Substitutions in a nanobody against a phosphopantetheine binding protein

The target, a phosphopantetheine binding protein from Actinomycetes: MTEAEFKEALAEFTTKTADELLMSDDLSELGVDSIAVYEFVMKIEDVVGRQDIEVTDTVSNLQDLYDRVLEAAEQHA

The starting nanobody, numbered sequentially along the chain: QVQLVESGGRLVQTGGSLRLSCAASGDVSSIDVTGWFRQAPGKEREFVAAIDFSEDELYYADSVAGRFTISRDNAKNTVALQMNSLKPEDTAIYYCAALAMVELFSFSFYWGQGTQVTVSS

Computed backbone of the complex, before any changes:
């Protein structure tokens, strides 16, 4: 999954468009709620696979979240 | 740790009804969203319905709106999907999935093993 694809997937759950999203953007300021996270995870399932996913470390910006998605994808592959 | 077990999938005729159940066990107090998605042979996974416990909101895919109803048991450990007016296009393996959040982006996501629903003409 590329950064562009990641931004497209996340943007529909935020107040910003994909073009407006920066990898340094603070996740807490994006207007995302529980159902948005739920639908985002299901949207990326093709990359991460159907596996239990646990994010226990603090994730503060888009780069952190993207890094977690890439890690899950490697475990799936 | 949370375990999800789906039940209720079977063969049913077009126009029939079926009720699926998703039972959660383990550390269930942190579950914020439980819902369903489905995958038919040769097709991509499709979101079906979800209930957001934190905001008491229900969500449905357009393809099932008006025919399917998601609900929860008062005990909070079971989520049901009532499927009415079933069509052959509803044939799929139905998976339960749950999101448990400590914070907005500190979460666990769990999947069930799936239950087969087959709708014959």
């Amino acid at each position: 999954m590329t950064e562009a694809e990641f931004k497209e997937a996340l943007a529909e759950f935020t107040t910003k468009t994909a073009d407006e999203l920066l990898m340094s953007d603070d996740l807490s300021e994006l207007g995302v709620d529980s159902i948005a996270v739920y639908e985002f995870v299901m949207k990326i399932e093709d990359v991460v696979g159907r596996q239990d996913i646990e994010v226990t470390d603090t994730v503060s910006n888009l780069q952190d979240l993207y890094d977690r998605v890439l890690e899950a994808a490697e475990q799936h592959a | 740790q949370v375990q999800l077990v789906e039940s209720g999938g079977r063969l049913v005729q077009t126009g029939g009804s079926l009720r699926l159940s998703c039972a959660a066990s383990g550390d269930v107090s942190s579950i914020d969203v439980t819902g369903w998605f489905r995958q038919a042979p040769g097709k991509e996974r499709e979101f079906v319905a979800a209930i957001d416990f934190s905001e008491d909101e229900l969500y449905y895919a357009d393809s099932v709106a008006g025919r399917f109803t998601i609900s929860r048991d008062n005990a909070k450990n079971t989520v049901a999907l009532q499927m009415n007016s079933l069509k052959p296009e509803d044939t799929a393996i139905y998976y339960c999935a749950a999101l448990a959040m400590v914070e907005l982006f500190s979460f666990s996501f769990y999947w069930g093993q799936g239950t087969q629903v087959t709708v014959s003409s």

Every structure and binding outcome here is a computed prediction, not a measurement.

1. With the starting nanobody as the reference, what does Y59S+F107R, in CDR2 and CDR3, do? Prediction: the mutant is a poorer predicted binder. It has no reliable pose, so only the old contacts can guide us. Binder Y59 rests on target I35, while binder F107 lies against target V37, V41 and V55. Serine offers little nonpolar surface and arginine brings a charge toward valines, so either could be responsible.

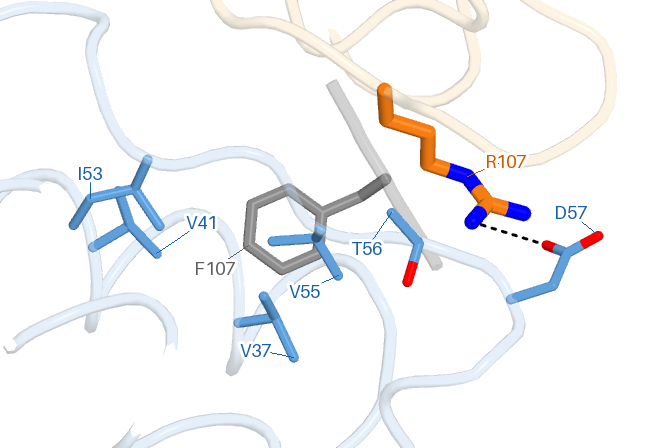
F107R beside target V37, V41 and V55, with the old side chain gray, the new one orange and target residues blue. Each close-up shows one of several predicted models, with close polar atoms joined by dashes; the discussion ignores those that don't recur across predictions.

2. How does the CDR3 pair F105I+F109Y fare? Prediction: the modelled interaction gets weaker. No dependable pose emerges. In the reference, binder F105 sits among target L27, V32, V59 and L65, and binder F109 meets target Y38 and V41. Isoleucine may fill the first site less well, or tyrosine's hydroxyl may be awkward in the second.

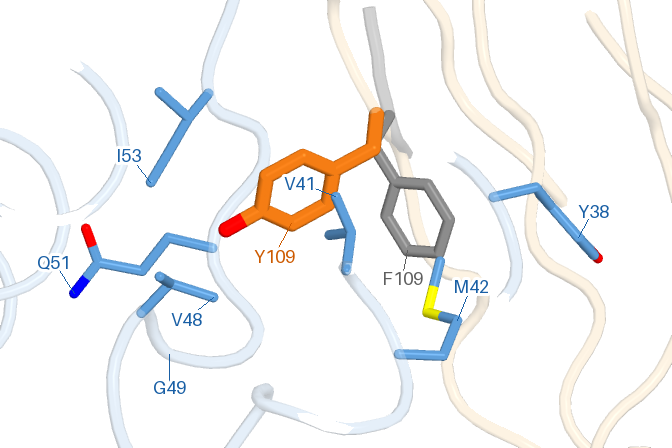
F109Y with target Y38, V41, M42 and I53.

3. What follows from A98S+F105L, both in CDR3? Prediction: modelled binding is about unchanged. Binder residue 98 only grazes target Y38, before and after. L105 leaves the phenylalanine's hydrophobic site for target T58, while binder F107 trades target V37 and V41 for V59 and L65. That rearrangement may offset the lost ring, but the reference stays.

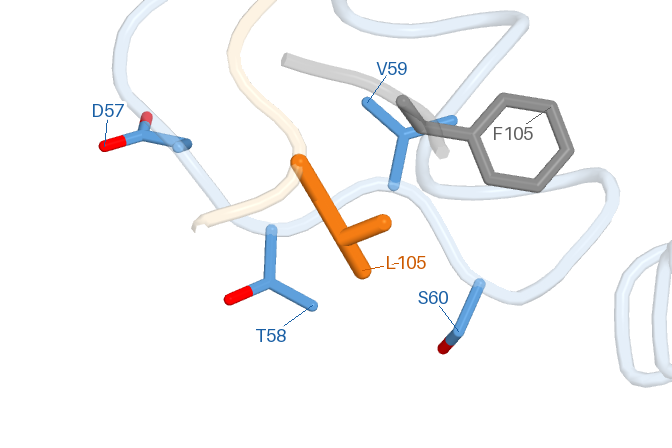
F105L near target T58 and V59, with the old binder overlaid on the new pose.

4. What about the CDR3 neighbours S106T+F107A? Prediction: this is a poorer predicted binder. Its placement is uncertain. In the reference, binder S106 and the main chain of F107 both hydrogen bond to the backbone of target V55. Alanine can still make a main-chain bond but cannot cover the target's valines as a ring does, and threonine's extra methyl might crowd the pairing.

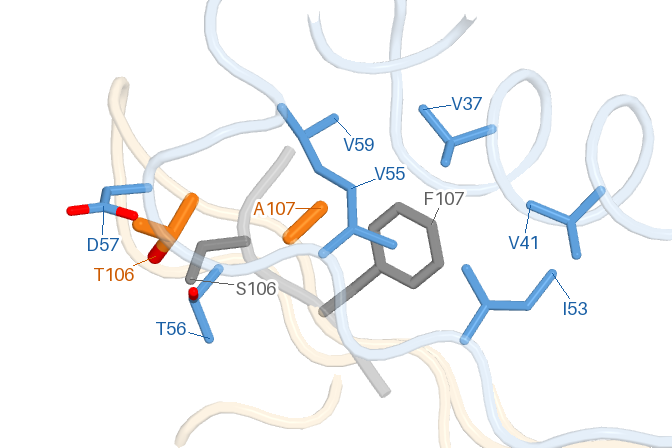
S106T+F107A with target V37, V41, V55 and T56.

5. Where does V33L+L99Y, in CDR1 and CDR3, leave the design? Prediction: the modelled interaction weakens. Binder V33 and L99 both lie against the target helix at S34 and Y38, with L99 also reaching V37. Both replacements are larger and may hold the nanobody off that helix, though the mutant gives no trustworthy pose to check.

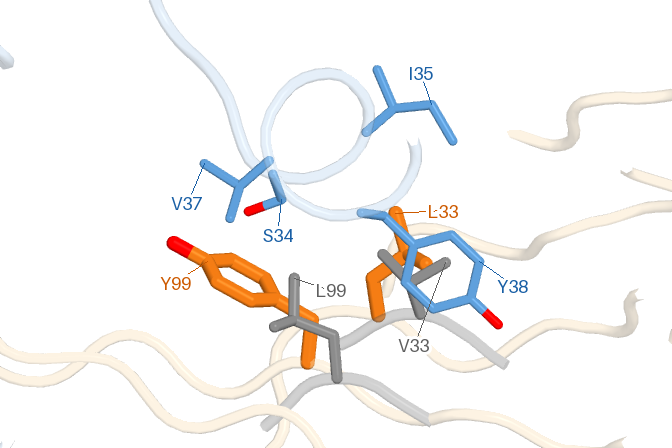
V33L+L99Y with target S34, I35, V37 and Y38.

6. What happens with F105L+Y110F in CDR3? Prediction: the mutant is neither a better nor a poorer predicted binder. Binder F110 touches target D52 as tyrosine did, suggesting that the hydroxyl adds little. L105 again leaves the hydrophobic site, this time for target S60. Binder F107 exchanges target V41 for L65, and binder S106 loses its bond to target V55. The reference is retained.

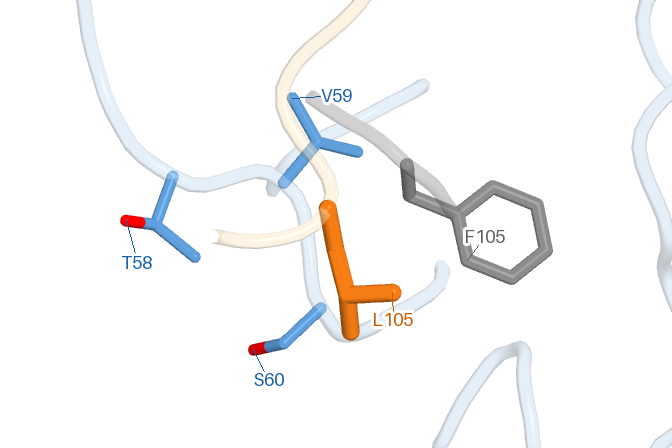
F105L near target T58, V59 and S60, with the old binder overlaid on the new pose.

7. And S108R+F109L, side by side in CDR3? Prediction: the modelled interaction gets much stronger. Binder S108 hardly reaches the target, whereas the long, positive R108 lies along target D52 and E54, an acidic stretch that should suit it. L109 keeps the phenylalanine's contacts with target Y38 and V41 and adds M42, although the main-chain bond to target I53 goes.

Elsewhere, binder F47 gains target I35, binder M101 gains target V37, and binder E103 hydrogen bonds to target T58. Binder R45 loses its salt bridge to target E45, and binder Y95 releases target R50. The nanobody seems to settle differently, and neither substitution can take sole credit. Both carry forward in the new reference.

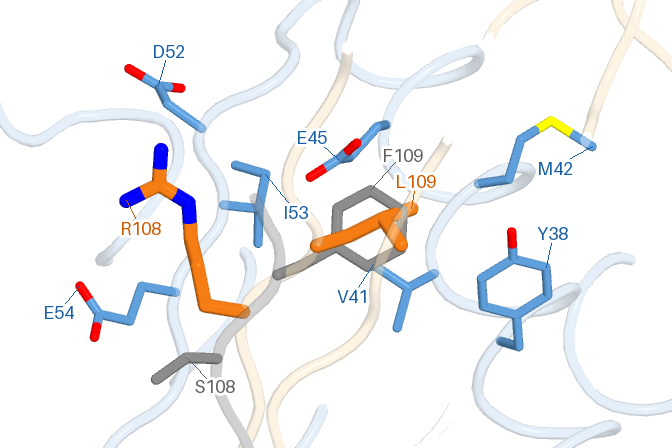
S108R+F109L with target Y38, V41, M42, D52 and E54.

8. How does this reference respond to M101L+S106V in CDR3? Prediction: the mutant is a much poorer predicted binder. It finds no convincing pose. In the reference, binder M101 touches target S34 and V37, and binder S106 hydrogen bonds to the backbone of target V55 and T56. Valine has no hydroxyl for such bonds, a plausible cause, though the two substitutions are not separated here.

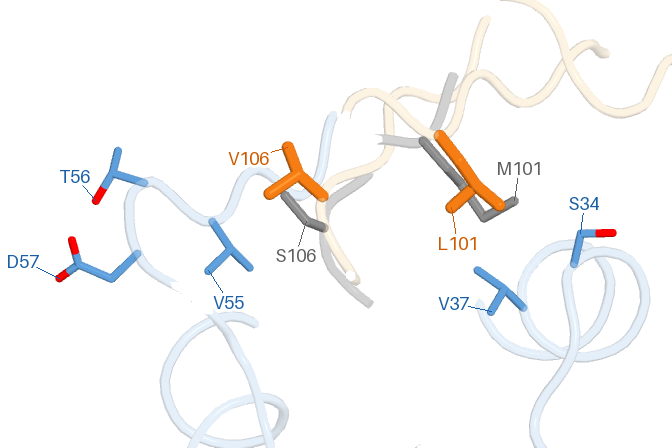
M101L+S106V with target S34, V37, V55 and T56.

9. What comes of L99R+S106N, also in CDR3? Prediction: a far weaker modelled interaction. The pose is unresolved. Arginine puts a charge where binder L99 covers target V37 and Y38. Asparagine at binder position 106 can form hydrogen bonds, but its longer reach may not match the target backbone as serine's does.

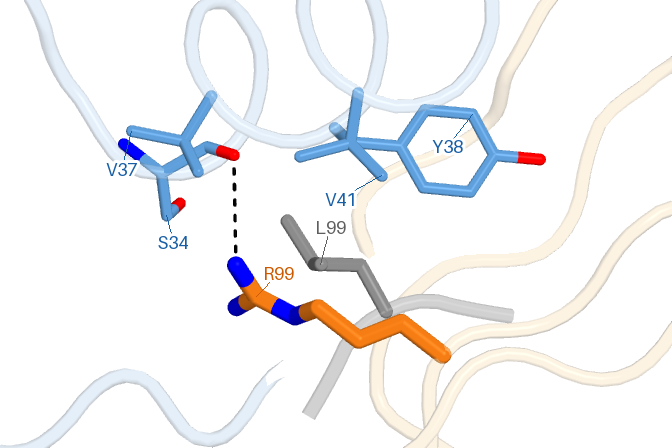
L99R with target S34, V37, Y38 and V41.

10. What is the effect of Y59R+F107T, in CDR2 and CDR3? Prediction: the modelled interaction gets much weaker. Binder R59 keeps target I35 and even forms salt bridges with target D33 and E39. T107 still hydrogen bonds to the backbone of target V55, but the ring's packing against target V41, V55 and L65 is gone. Binder F47 and M101 lose contacts too, and binder E57 approaches the like-charged target D33. The new salt bridges apparently cannot pay for all this.

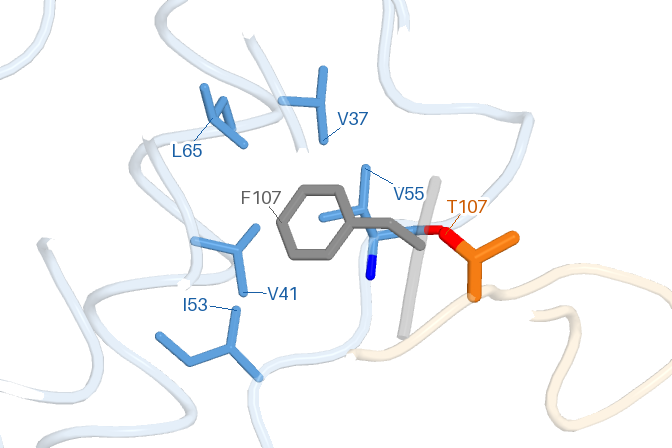
F107T with target V37, V41, V55 and L65.

11. How does Y59H+S106A, in the same two loops, compare? Prediction: it makes a far poorer predicted binder. Binder H59 touches target I35 as tyrosine does. A106, lacking a hydroxyl, gives up the bonds to target V55 and T56 and only brushes the loop. That points toward the serine, although binder R45, F47 and M101 also lose packing and the histidine may contribute.

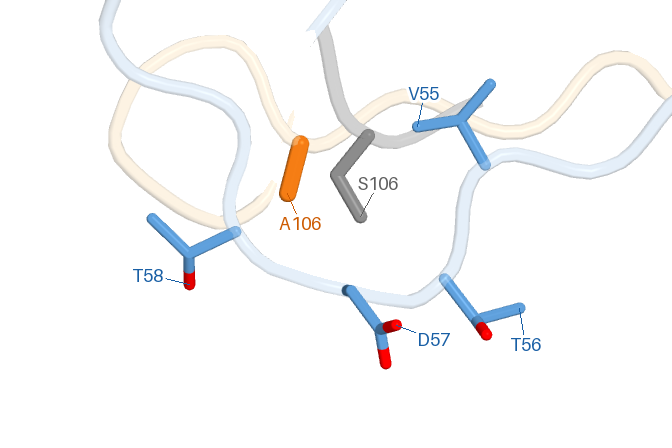
S106A with target V55, T56, D57 and T58.

12. What does the CDR3 combination L99F+R108Q bring? Prediction: modelled binding weakens sharply. No pose can be trusted. Phenylalanine keeps binder position 99 hydrophobic but may be too bulky against target V37 and Y38. Glutamine removes the binder's positive charge beside target D52 and E54. Either or both could matter.

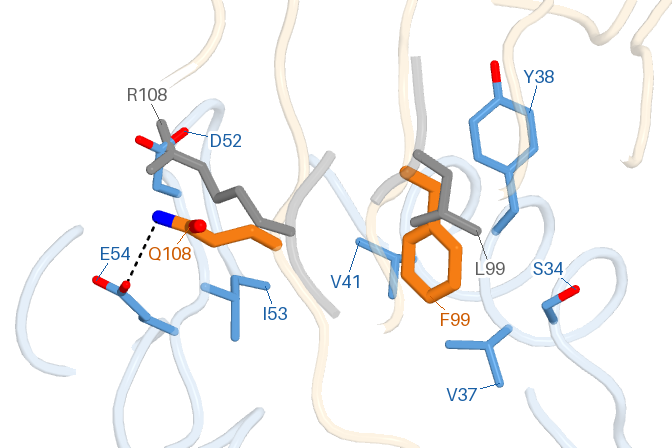
L99F+R108Q with target V37, Y38, D52 and E54.

13. What of M101L+F105W in CDR3? Prediction: the mutant is a better predicted binder. In the current reference, binder F105 sits among target L10, L27, V32, V37, F40 and L65. W105 meets the same residues, and its larger ring plausibly fills the pocket more completely. Binder L101 only skims target S34 and V37, where methionine made fuller contact. Tryptophan is thus the likelier source of the gain, though it is not tested alone, and M101L looks less likely to explain mutant 8. This mutant becomes the reference.

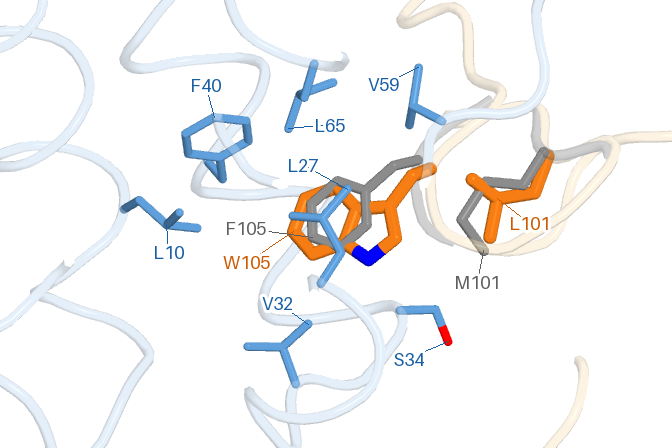
M101L+F105W with target L10, L27, V32, S34, F40 and L65.

14. How does the updated reference take F107L+L109T in CDR3? Prediction: the modelled interaction becomes far weaker. The mutant cannot be placed with confidence. Binder F107 covers target V41, V55 and L65, and binder L109 covers target Y38, V41 and M42. Both replacements are smaller and threonine is polar, so this hydrophobic surface is probably left poorly covered.

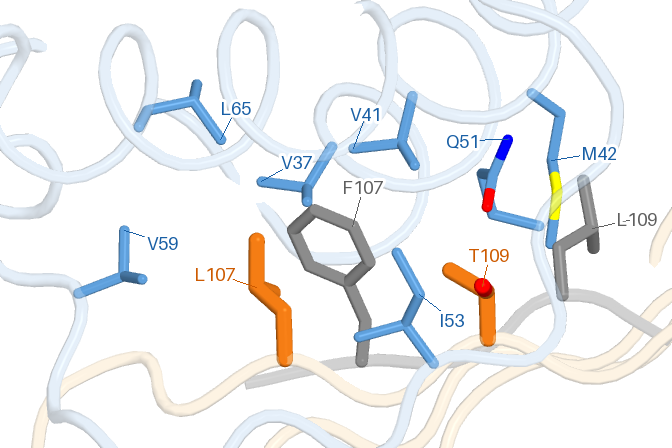
F107L+L109T with target V41, M42, I53 and L65.

15. What results from L104G+R108S, again in CDR3? Prediction: a much poorer predicted binder. Binder L104 lies over target V32, D33, S34 and V37, whereas glycine keeps no lasting contact and may loosen the loop. S108 hydrogen bonds to target E54 but loses arginine's salt bridge there and its contact with target D52. Binder F47 also comes away from the target helix. Salt bridges gained by binder R45, to target E45 and D46, do not appear to compensate.

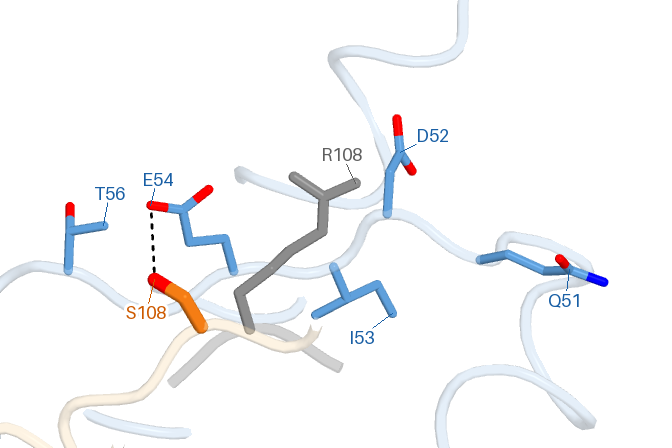
R108S with target D52, I53 and E54.

16. What does G35K+L109F, in CDR1 and CDR3, do? Prediction: the modelled interaction gets much weaker. There is no credible pose. The backbone of binder G35 hydrogen bonds to target Y38, an approach so close that lysine probably has no room. Phenylalanine at binder position 109 may fit less well than leucine, but the starting design accommodates it, which makes lysine the stronger suspect.

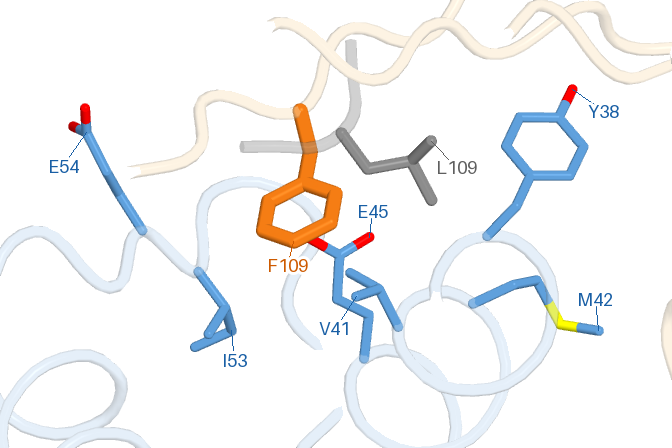
L109F near target Y38, V41 and M42, with the mutant overlaid on the earlier design's pose.

17. How does Y59D+L99H, in CDR2 and CDR3, turn out? Prediction: it is a far poorer predicted binder. Binder D59 loses target I35 and places a negative charge near target E39, which should repel it. The more polar H99 keeps target Y38 but loses V37. Binder R45 and F47 also shed packing, and scattered new contacts, such as binder V33 with target I35, seem not to make up for it. The reference stands.

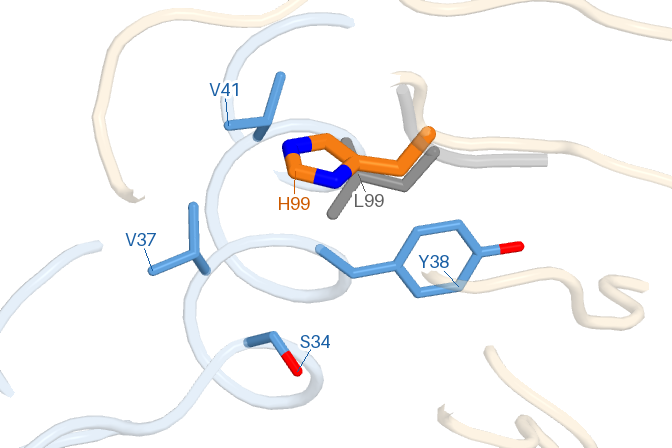
L99H with target S34, V37, Y38 and V41.

The best design overall is mutant 13, which carries M101L+F105W+S108R+F109L. It is a far better predicted binder than the start, with a confidently modelled interface.

Its sequence: QVQLVESGGRLVQTGGSLRLSCAASGDVSSIDVTGWFRQAPGKEREFVAAIDFSEDELYYADSVAGRFTISRDNAKNTVALQMNSLKPEDTAIYYCAALALVELWSFRLYWGQGTQVTVSS

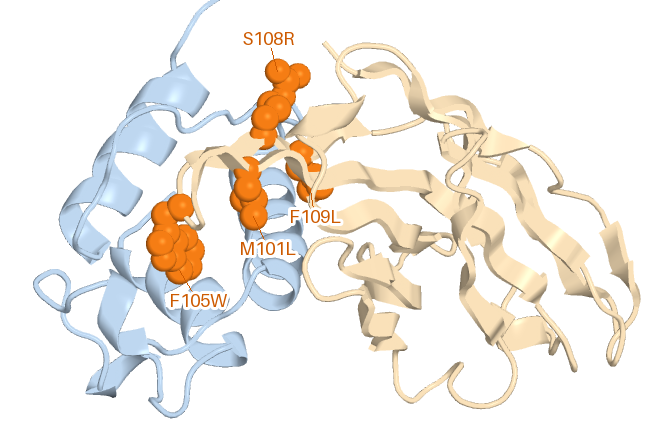
The whole final complex, with the target pale blue, the binder pale orange and side chains that differ from the start as orange spheres.

What, then, does this target want? The predictions favor a CDR3 that covers its hydrophobic surface while bonding to the adjoining loop. That means tryptophan at binder position 105 for the pocket around target L27, F40 and L65, phenylalanine at 107 over target V41 and V55, and leucines at 99, 104 and 109 along the target's S34 to M42 helix and the loop before it. On the polar side, they favor a small serine at binder position 106 to bond with the target backbone, and arginine at 108 beside target D52 and E54. Outside CDR3, binder G35 leaves room for target Y38, supported by binder V33, F37, F47 and Y59 along the same helix.

The predictions disfavor shrinking or charging binder position 107, placing rings or charges at 99, replacing S106, adding bulk at 35, and setting an acid near target E39. Extra salt bridges do not rescue mutants that lose hydrophobic packing. Since every mutant pairs two substitutions, each preference for a single position remains an inference.